Target sequence, a DUF6876 domain-containing protein from Alphaproteobacteria: MNALTKLDHFTGSENWYRHALVQRITYTDGVKYVADEAGAHWLVDIIATNQLEPKVKREEFQVWKLTVADGKGKVVCEDGNDNAVFSQDIDFTDFPEPGITMWLTDGVILLPSEY

Starting binder, a 94-residue minibinder: NLMEIIFKIFLNQNQSLLKIARLALKENAEKAVEMSEKEVDDFVEKFIDHLQGHIERFANNDPEVIKELTKRLRKVFKKVIKDKIAKLKKELAQ

A model of the two together, with the target as the first chain:
Amino acid sequence: MNALTKLDHFTGSENWYRHALVQRITYTDGVKYVADEAGAHWLVDIIATNQLEPKVKREEFQVWKLTVADGKGKVVCEDGNDNAVFSQDIDFTDFPEPGITMWLTDGVILLPSEY
Amino acid sequence: NLMEIIFKIFLNQNQSLLKIARLALKENAEKAVEMSEKEVDDFVEKFIDHLQGHIERFANNDPEVIKELTKRLRKVFKKVIKDKIAKLKKELAQ
């Protein structure tokens, strides 16, 4: 069963969770739910750690996309104009197809439905 | 072998943590080059503690897989950290 089929129920967040290794970054209830249910804290780690890269950090509004097909994934950060500023191949993941989109703005990682 | 394949997959998912370890040492290079062996081990354990839940879920709570992944991750983080410290020592000596 795919536990990620009802993410649009996350329309706001009551709590903000601080990233353990990049402490200026927080994430929402919806992001925590995704990370816990899909075993995807590695994705949250990728987003948070790349805030140390100037070409990512300078984008005030970031679109982070994980695409998944045939057990393989790809993580891309885009600016607001559909231009990729970061990508990383994921050799294997059991994250549910077709993947997920998360946003980052004001140091907060969130689901689009929570904006 | 199977364990090597499993480890490589897990490390690929979490490789950004090695990057953050290197950057943290670089940002505090003068302190980093003076780290004792205990301080290096404590720094390694920060990453292993963060990864504990990732390891358990990835291994489907199999204790033998958890033990072996943890052991291999400690070795990789320690090597990466010590290699970076050595590089920083050389750079500061210039």

The site centred on a target helix bearing His41, Trp42, Asp45, Thr49 and Leu52, flanked by a loop around Leu21 and by the stretch from Gln88 to Asp94. The binder met it with helices 1 and 3. All structures and outcomes here were computed, and none was confirmed by experiment.

The first variant put lysine in place of His54 on binder helix 3. The histidine lay against the target's His41 and Trp42 and hydrogen-bonded to its Asp45. Predicted affinity fell, and no reliable bound arrangement emerged. Lysine can pair with aspartate, but a flexible chain was probably a poor substitute for a ring beside aromatic neighbours.

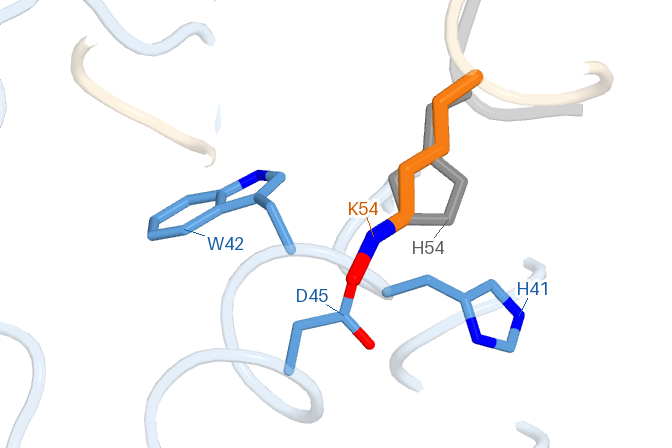
Lysine (orange) in place of the binder's His54 (gray), with target His41, Trp42 and Asp45 in blue. Here and below, any dashes link polar atoms that lie close in one sampled model; the description keeps to bonds found in a majority of the models.

On helix 1, isoleucine went in place of Lys19, which formed a salt bridge with the target's Glu53. This variant was predicted to bind more tightly and became the current lead. Ile19 hardly reached Glu53, so its own contacts did not explain the gain. A small shift may have helped, since the binder's Gln15 now met target Gln88 and its Arg57 bonded to the backbone of target Ala38.

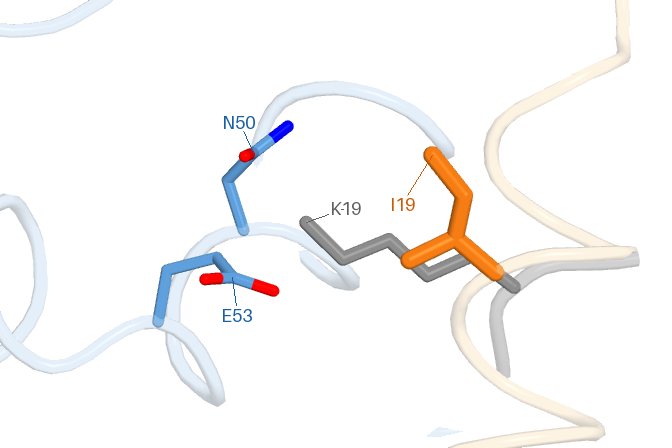
Isoleucine in place of Lys19, with target Asn50 and Glu53.

Next came asparagine in place of Ile20, a helix 1 residue resting on the target's Thr49 and Leu52. Predicted binding was greatly reduced, and the binder could not be placed with confidence. A small polar amide probably suited this greasy patch poorly.

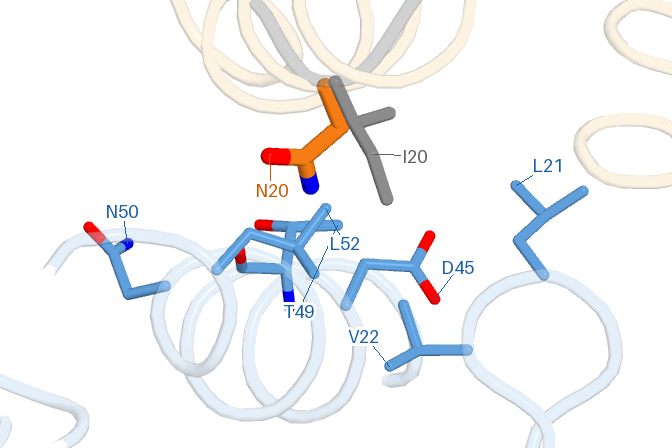
Asparagine in place of Ile20, laid onto the earlier design's pose, with target Leu21, Val22, Thr49 and Leu52.

The binder's His50, on helix 3, touched target Leu21 and hydrogen-bonded to target Asp45. With lysine in its place, predicted affinity fell sharply and the modelled complex was uncertain. As at position 54, a positive charge near Asp45 apparently could not replace the histidine's shape and bonding geometry.

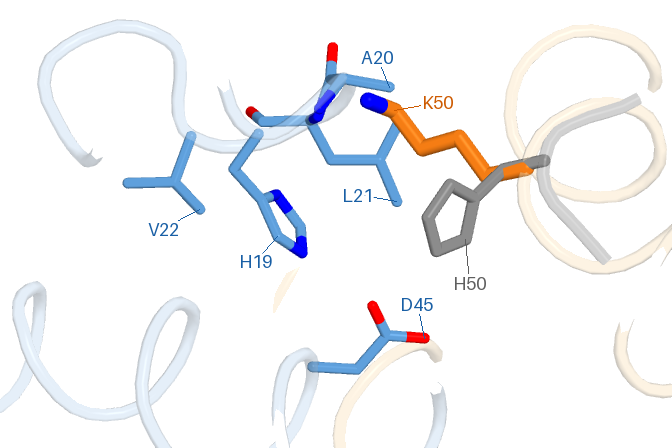
Lysine in place of His50, with target Leu21 and Asp45.

Another variant had leucine in place of Ile20, over the target's Thr49 and Leu52. It was expected to be a much stronger binder and became the current lead, retaining Ile19. Leu20 kept both contacts and also reached target Leu21 and Val22, while the binder's Ser16 settled against Thr49 and its Arg57 lost the bond to target Ala38. Moving the side-chain branch one carbon outward probably let leucine fill the hydrophobic space between the target's helix and loop.

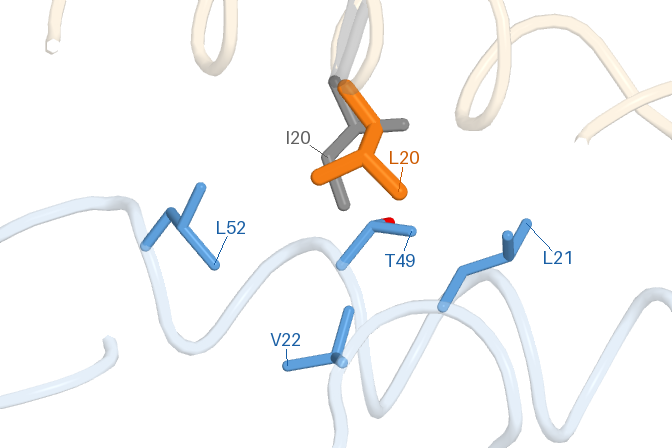
Leucine in place of Ile20, with target Leu21, Val22, Thr49 and Leu52.

Three mutations then came together: leucine in place of Gln15, and glutamine in place of both Leu23 and Arg57. On the target, Gln15 had touched Gln88, Leu23 had touched Leu52, and Arg57 had lain on Gly39 while bonding to the Glu37 backbone. Predicted binding was reduced. Gln23 still met Leu52, but Leu15 and Gln57 only grazed the target, and the binder's His54 lost its hydrogen bond to target Asp45. Any of these changes could have contributed.

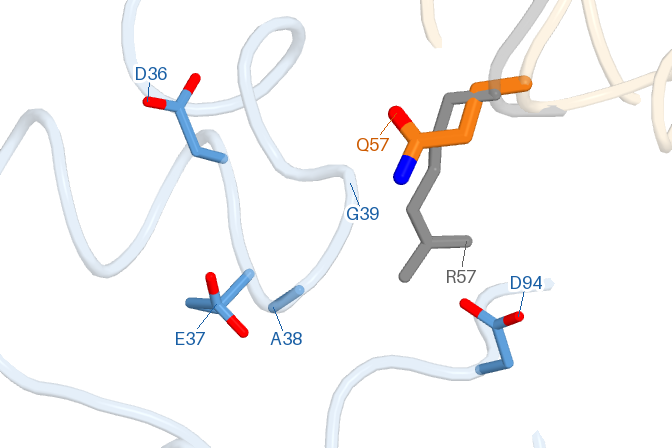
Glutamine in place of Arg57, with target Asp36, Glu37 and Gly39.

Proline was tried in place of Gln15, the helix 1 neighbour of target Gln88. The variant was predicted to bind far more weakly and had no trustworthy placement. Proline lacks the backbone NH that a helix uses for hydrogen bonding, so it may have distorted helix 1.

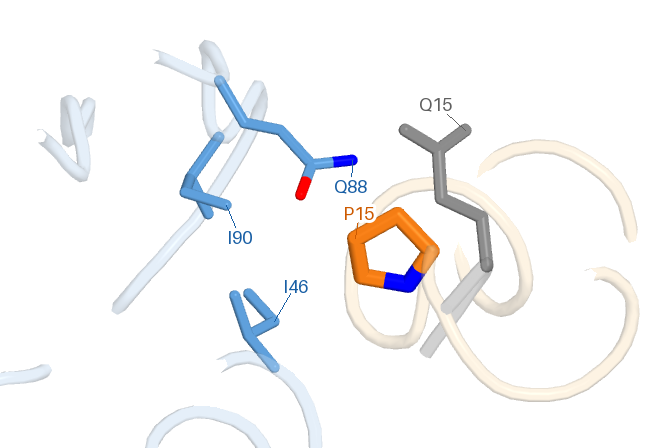
Proline in place of Gln15, with target Ile46, Gln88 and Ile90.

Tyrosine in place of Arg57 changed the residue that contacted the target's Gly39 and Glu37 backbone. Predicted binding was essentially unchanged, and the current lead kept arginine. The ring lay over target Ala38 and Gly39, and the tyrosine hydrogen-bonded to target Asp94, apparently an even trade.

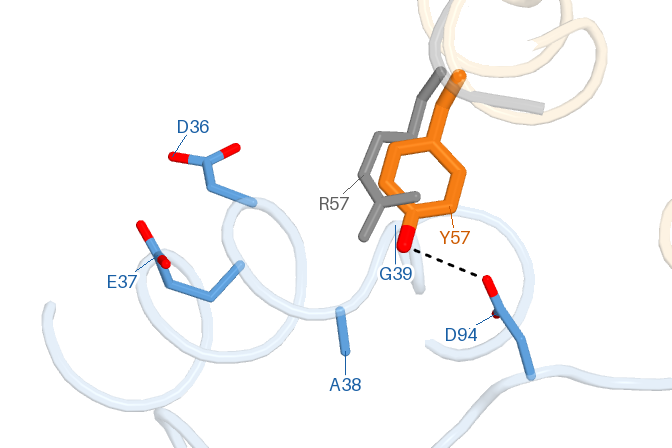
Tyrosine in place of Arg57, with target Glu37, Ala38, Gly39 and Asp94.

Lysine was then put back in place of Ile19, which only brushed target Glu53. Predicted affinity stayed about level, so Ile19 remained. The lysine restored the salt bridge and hydrogen-bonded to target Asn50. Exposed polar contacts compete with water and may have added little, though that does not explain isoleucine's earlier advantage.

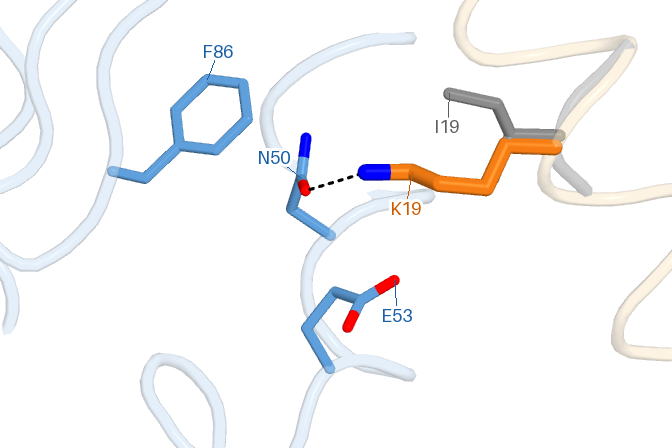
Lysine in place of Ile19, with target Asn50, Glu53 and Phe86.

The next variant combined asparagine in place of Gln13, isoleucine in place of His54 and lysine in place of Arg57. Gln13, on helix 1, had leaned on target Trp42 and bonded to the backbone of target Phe92. His54 had engaged the target's His41, Trp42 and Asp45, and Arg57 its Glu37 and Gly39. Predicted affinity fell steeply, with no dependable model of the complex. Disturbing both partners of Trp42 was a plausible cause, but no mutation was isolated.

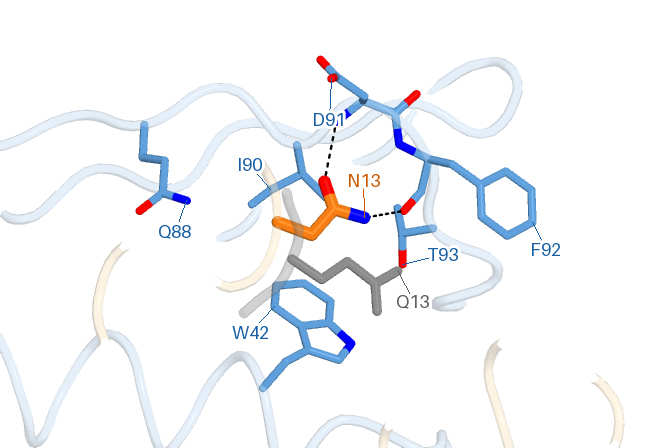
Asparagine in place of Gln13, with target Trp42 and Phe92.

Methionine went in place of Asn12, a helix 1 residue hydrogen-bonded to the target's Gln88 and to the backbone of its Asp89 and Asp91. The result was expected to be a much weaker binder, and its position on the target was unresolved. Methionine has no side-chain amide, so it probably could not hold that stretch of backbone.

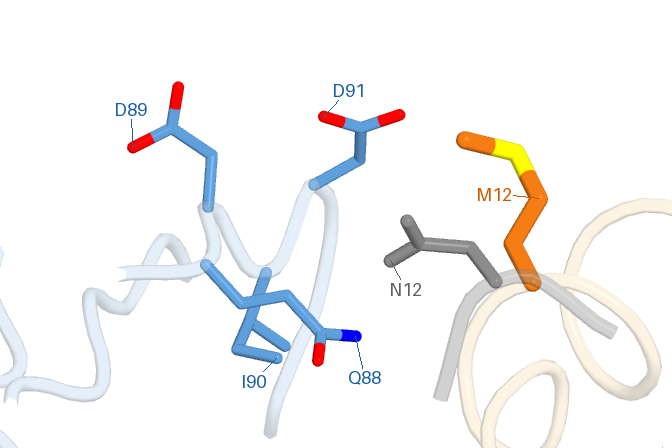
Methionine in place of Asn12, with target Gln88, Asp89 and Asp91.

The binder's Leu17, on helix 1, sat against target Asp45. Lysine in its place greatly reduced predicted binding and left no convincing complex. Although the charges were complementary, lysine may have been costly to bury, or may have disturbed the binder histidines already bonded to Asp45.

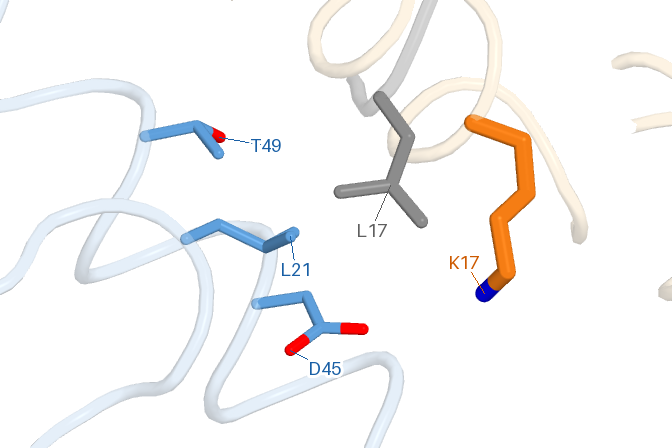
Lysine in place of Leu17, with target Leu21, Asp45 and Thr49.

Helix 1 then received methionine in place of Gln13, alanine in place of Ser16 and isoleucine in place of Leu17. Their target partners had been Trp42 and Phe92, Ile46 and Thr49, and Asp45, respectively. This variant was predicted to bind much more weakly. All three new residues stayed in contact, and Ile17 also reached target Leu21. However, the hydrogen bonds from position 13 to Phe92, from 16 to Thr49 and from Arg57 to target Glu37 disappeared, suggesting that extra nonpolar contact did not repay their loss.

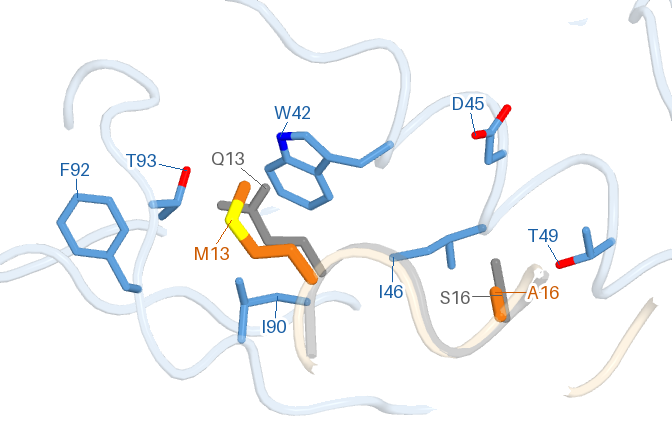
Methionine in place of Gln13 and alanine in place of Ser16, with target Trp42, Ile46, Thr49 and Phe92.

Another combination put leucine in place of Ile9, valine in place of Gln13 and phenylalanine in place of Lys46. Ile9, on helix 1, had touched target Phe92, Gln13 had linked target Trp42 and Phe92, and Lys46, on helix 3, had skimmed target Leu21. Predicted affinity fell. Leu9 met target Asp91 as well as Phe92, Val13 kept Trp42, and Phe46 rested on Leu21. Position 13 again lost its bond to the Phe92 backbone, a possible cause among several changes.

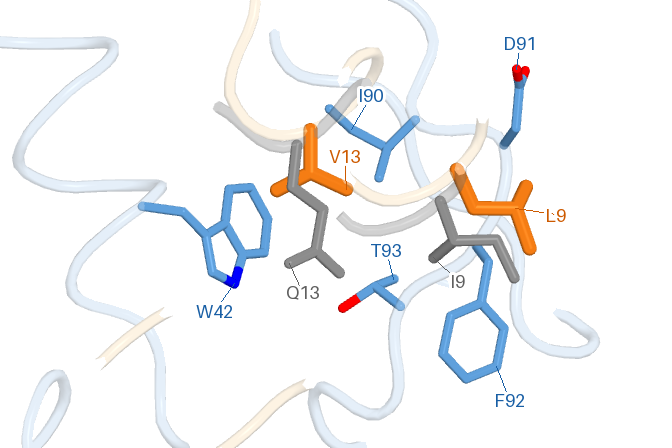
Valine in place of Gln13 and leucine in place of Ile9, with target Trp42, Asp91 and Phe92.

Methionine in place of Leu17 was combined with lysine in place of Ile19 and tyrosine in place of Arg57. On the target, the old residues had touched Asp45, Glu53 (faintly), and Glu37 and Gly39, respectively. Predicted binding was improved, and all three mutations entered the current lead. Met17 stayed on Asp45, Lys19 engaged target Thr49, Asn50 and Glu53, and Tyr57 covered target Ala38 and Gly39, although contacts with target Gln88 were lost. The lysine and tyrosine had each been neutral alone, so the gain may have come from methionine or from the combination.

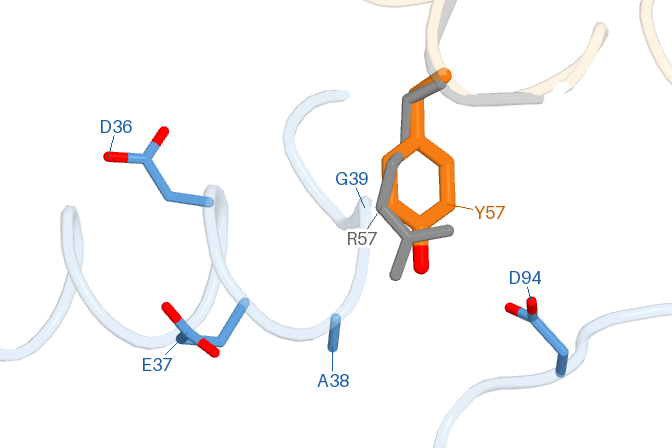
Tyrosine in place of Arg57, with target Glu37, Ala38 and Gly39.

That design then received valine in place of Lys19, arginine in place of Glu27 and tyrosine in place of His54. Lys19 had met the target's Thr49, Asn50 and Glu53, Glu27 on helix 1 had just reached its Leu52, and His54 had met its His41, Trp42 and Asp45. A large fall in predicted affinity followed. Val19 kept only Thr49, and Arg27 came near the target's Arg24, while Tyr54 preserved the histidine's contacts, including the hydrogen bond. Charge repulsion or tyrosine's bulk could have been responsible.

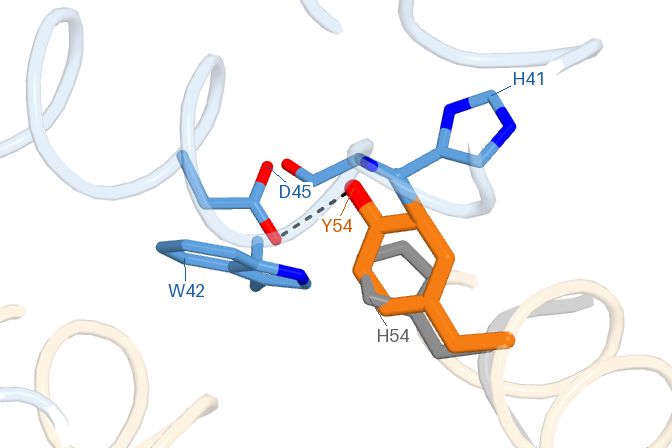
Tyrosine in place of His54, with target His41, Trp42 and Asp45.

Methionine went in place of both Asn12 and Gln13, along with glutamate in place of Met17. The two amides had bonded to target Asp91 and Phe92, and Met17 had lain against target Asp45. Predicted binding was greatly reduced, and the model gave no credible placement. The variant removed both amides and put an acid beside an acid, either of which may have been enough.

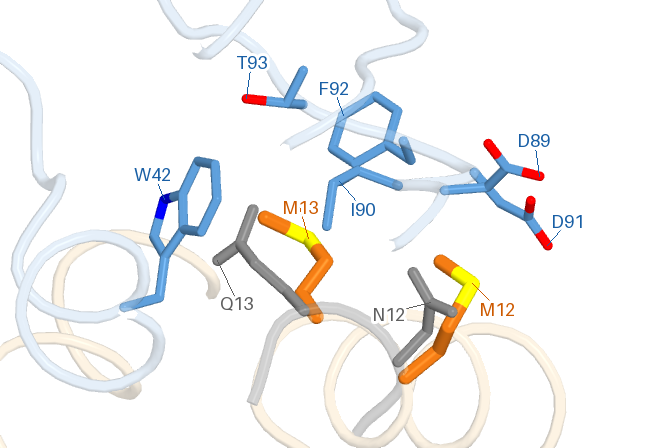
Methionine in place of Gln13 and of Asn12, with target Trp42, Asp91 and Phe92.

Proline in place of Gln15 was also tried with threonine in place of Lys19 and arginine in place of Tyr57. By now Gln15 only grazed target Gln88, whereas Lys19 held the target's Thr49, Asn50 and Glu53, and Tyr57 its Ala38 and Gly39. The variant was expected to be a far weaker binder. All three new residues made only glancing contact, and the binder's Ile9, Asn12 and Gln13 each lost an interaction, consistent with proline disturbing helix 1.

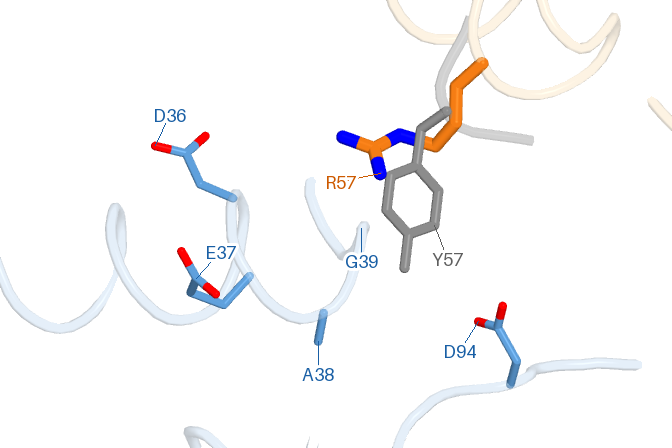
Arginine in place of Tyr57, with target Ala38 and Gly39.

Phenylalanine was put in place of His50, which touched target Leu21 and bonded to target Asp45. Predicted affinity fell a long way. The new ring touched both residues, plus the target's His19 and Ala20, but could not form the hydrogen bond. Together with the lysine result, this suggested that position 50 needed both a ring and a hydrogen-bonding group.

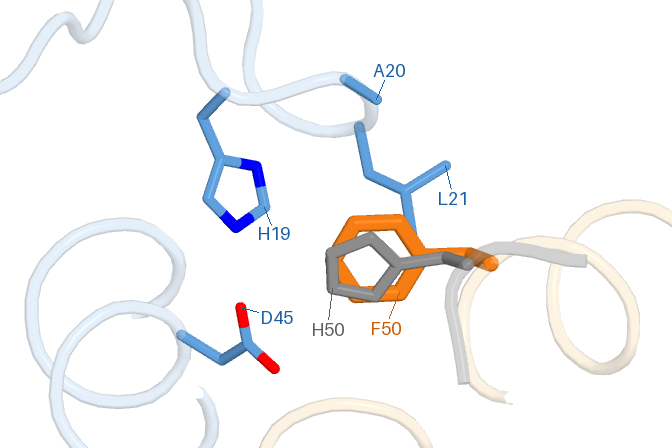
Phenylalanine in place of His50, with target His19, Ala20, Leu21 and Asp45.

The best design overall carried methionine in place of Leu17, leucine in place of Ile20 and tyrosine in place of Arg57, with position 19 back at lysine. Its modelled interface was confident, and it was predicted to bind far more tightly than the start.

Final sequence: NLMEIIFKIFLNQNQSMLKLARLALKENAEKAVEMSEKEVDDFVEKFIDHLQGHIEYFANNDPEVIKELTKRLRKVFKKVIKDKIAKLKKELAQ

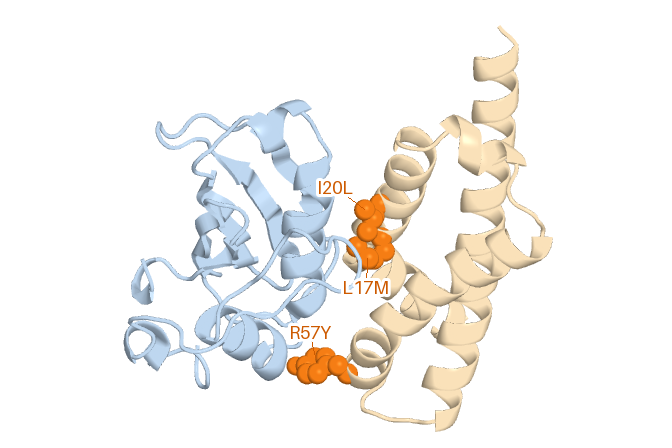
The whole final complex, with the target pale blue, the binder pale orange and the side chains that differ from the start as orange spheres.

For this target, the predictions favored a hydrophobic anchor beside well-placed hydrogen bonds. Leucine at binder position 20, spanning the target's Leu21, Val22, Thr49 and Leu52, gave the clearest gain. Around target Asp45, they favored histidines at binder positions 50 and 54 and an uncharged methionine or leucine at 17. Along the backbone of target Asp91 and Phe92, they favored the binder amides Asn12 and Gln13, although Gln13 was only changed alongside other residues. Positions 19 and 57 were more tolerant, accepting lysine or isoleucine and arginine or tyrosine, respectively.

The predictions argued against lysine at binder positions 17, 50 or 54, however inviting the target's Asp45 looked. They also disfavored a small polar residue at 20, proline within helix 1, and trading the hydrogen-bonding side chains at 12 or 50 for purely nonpolar ones.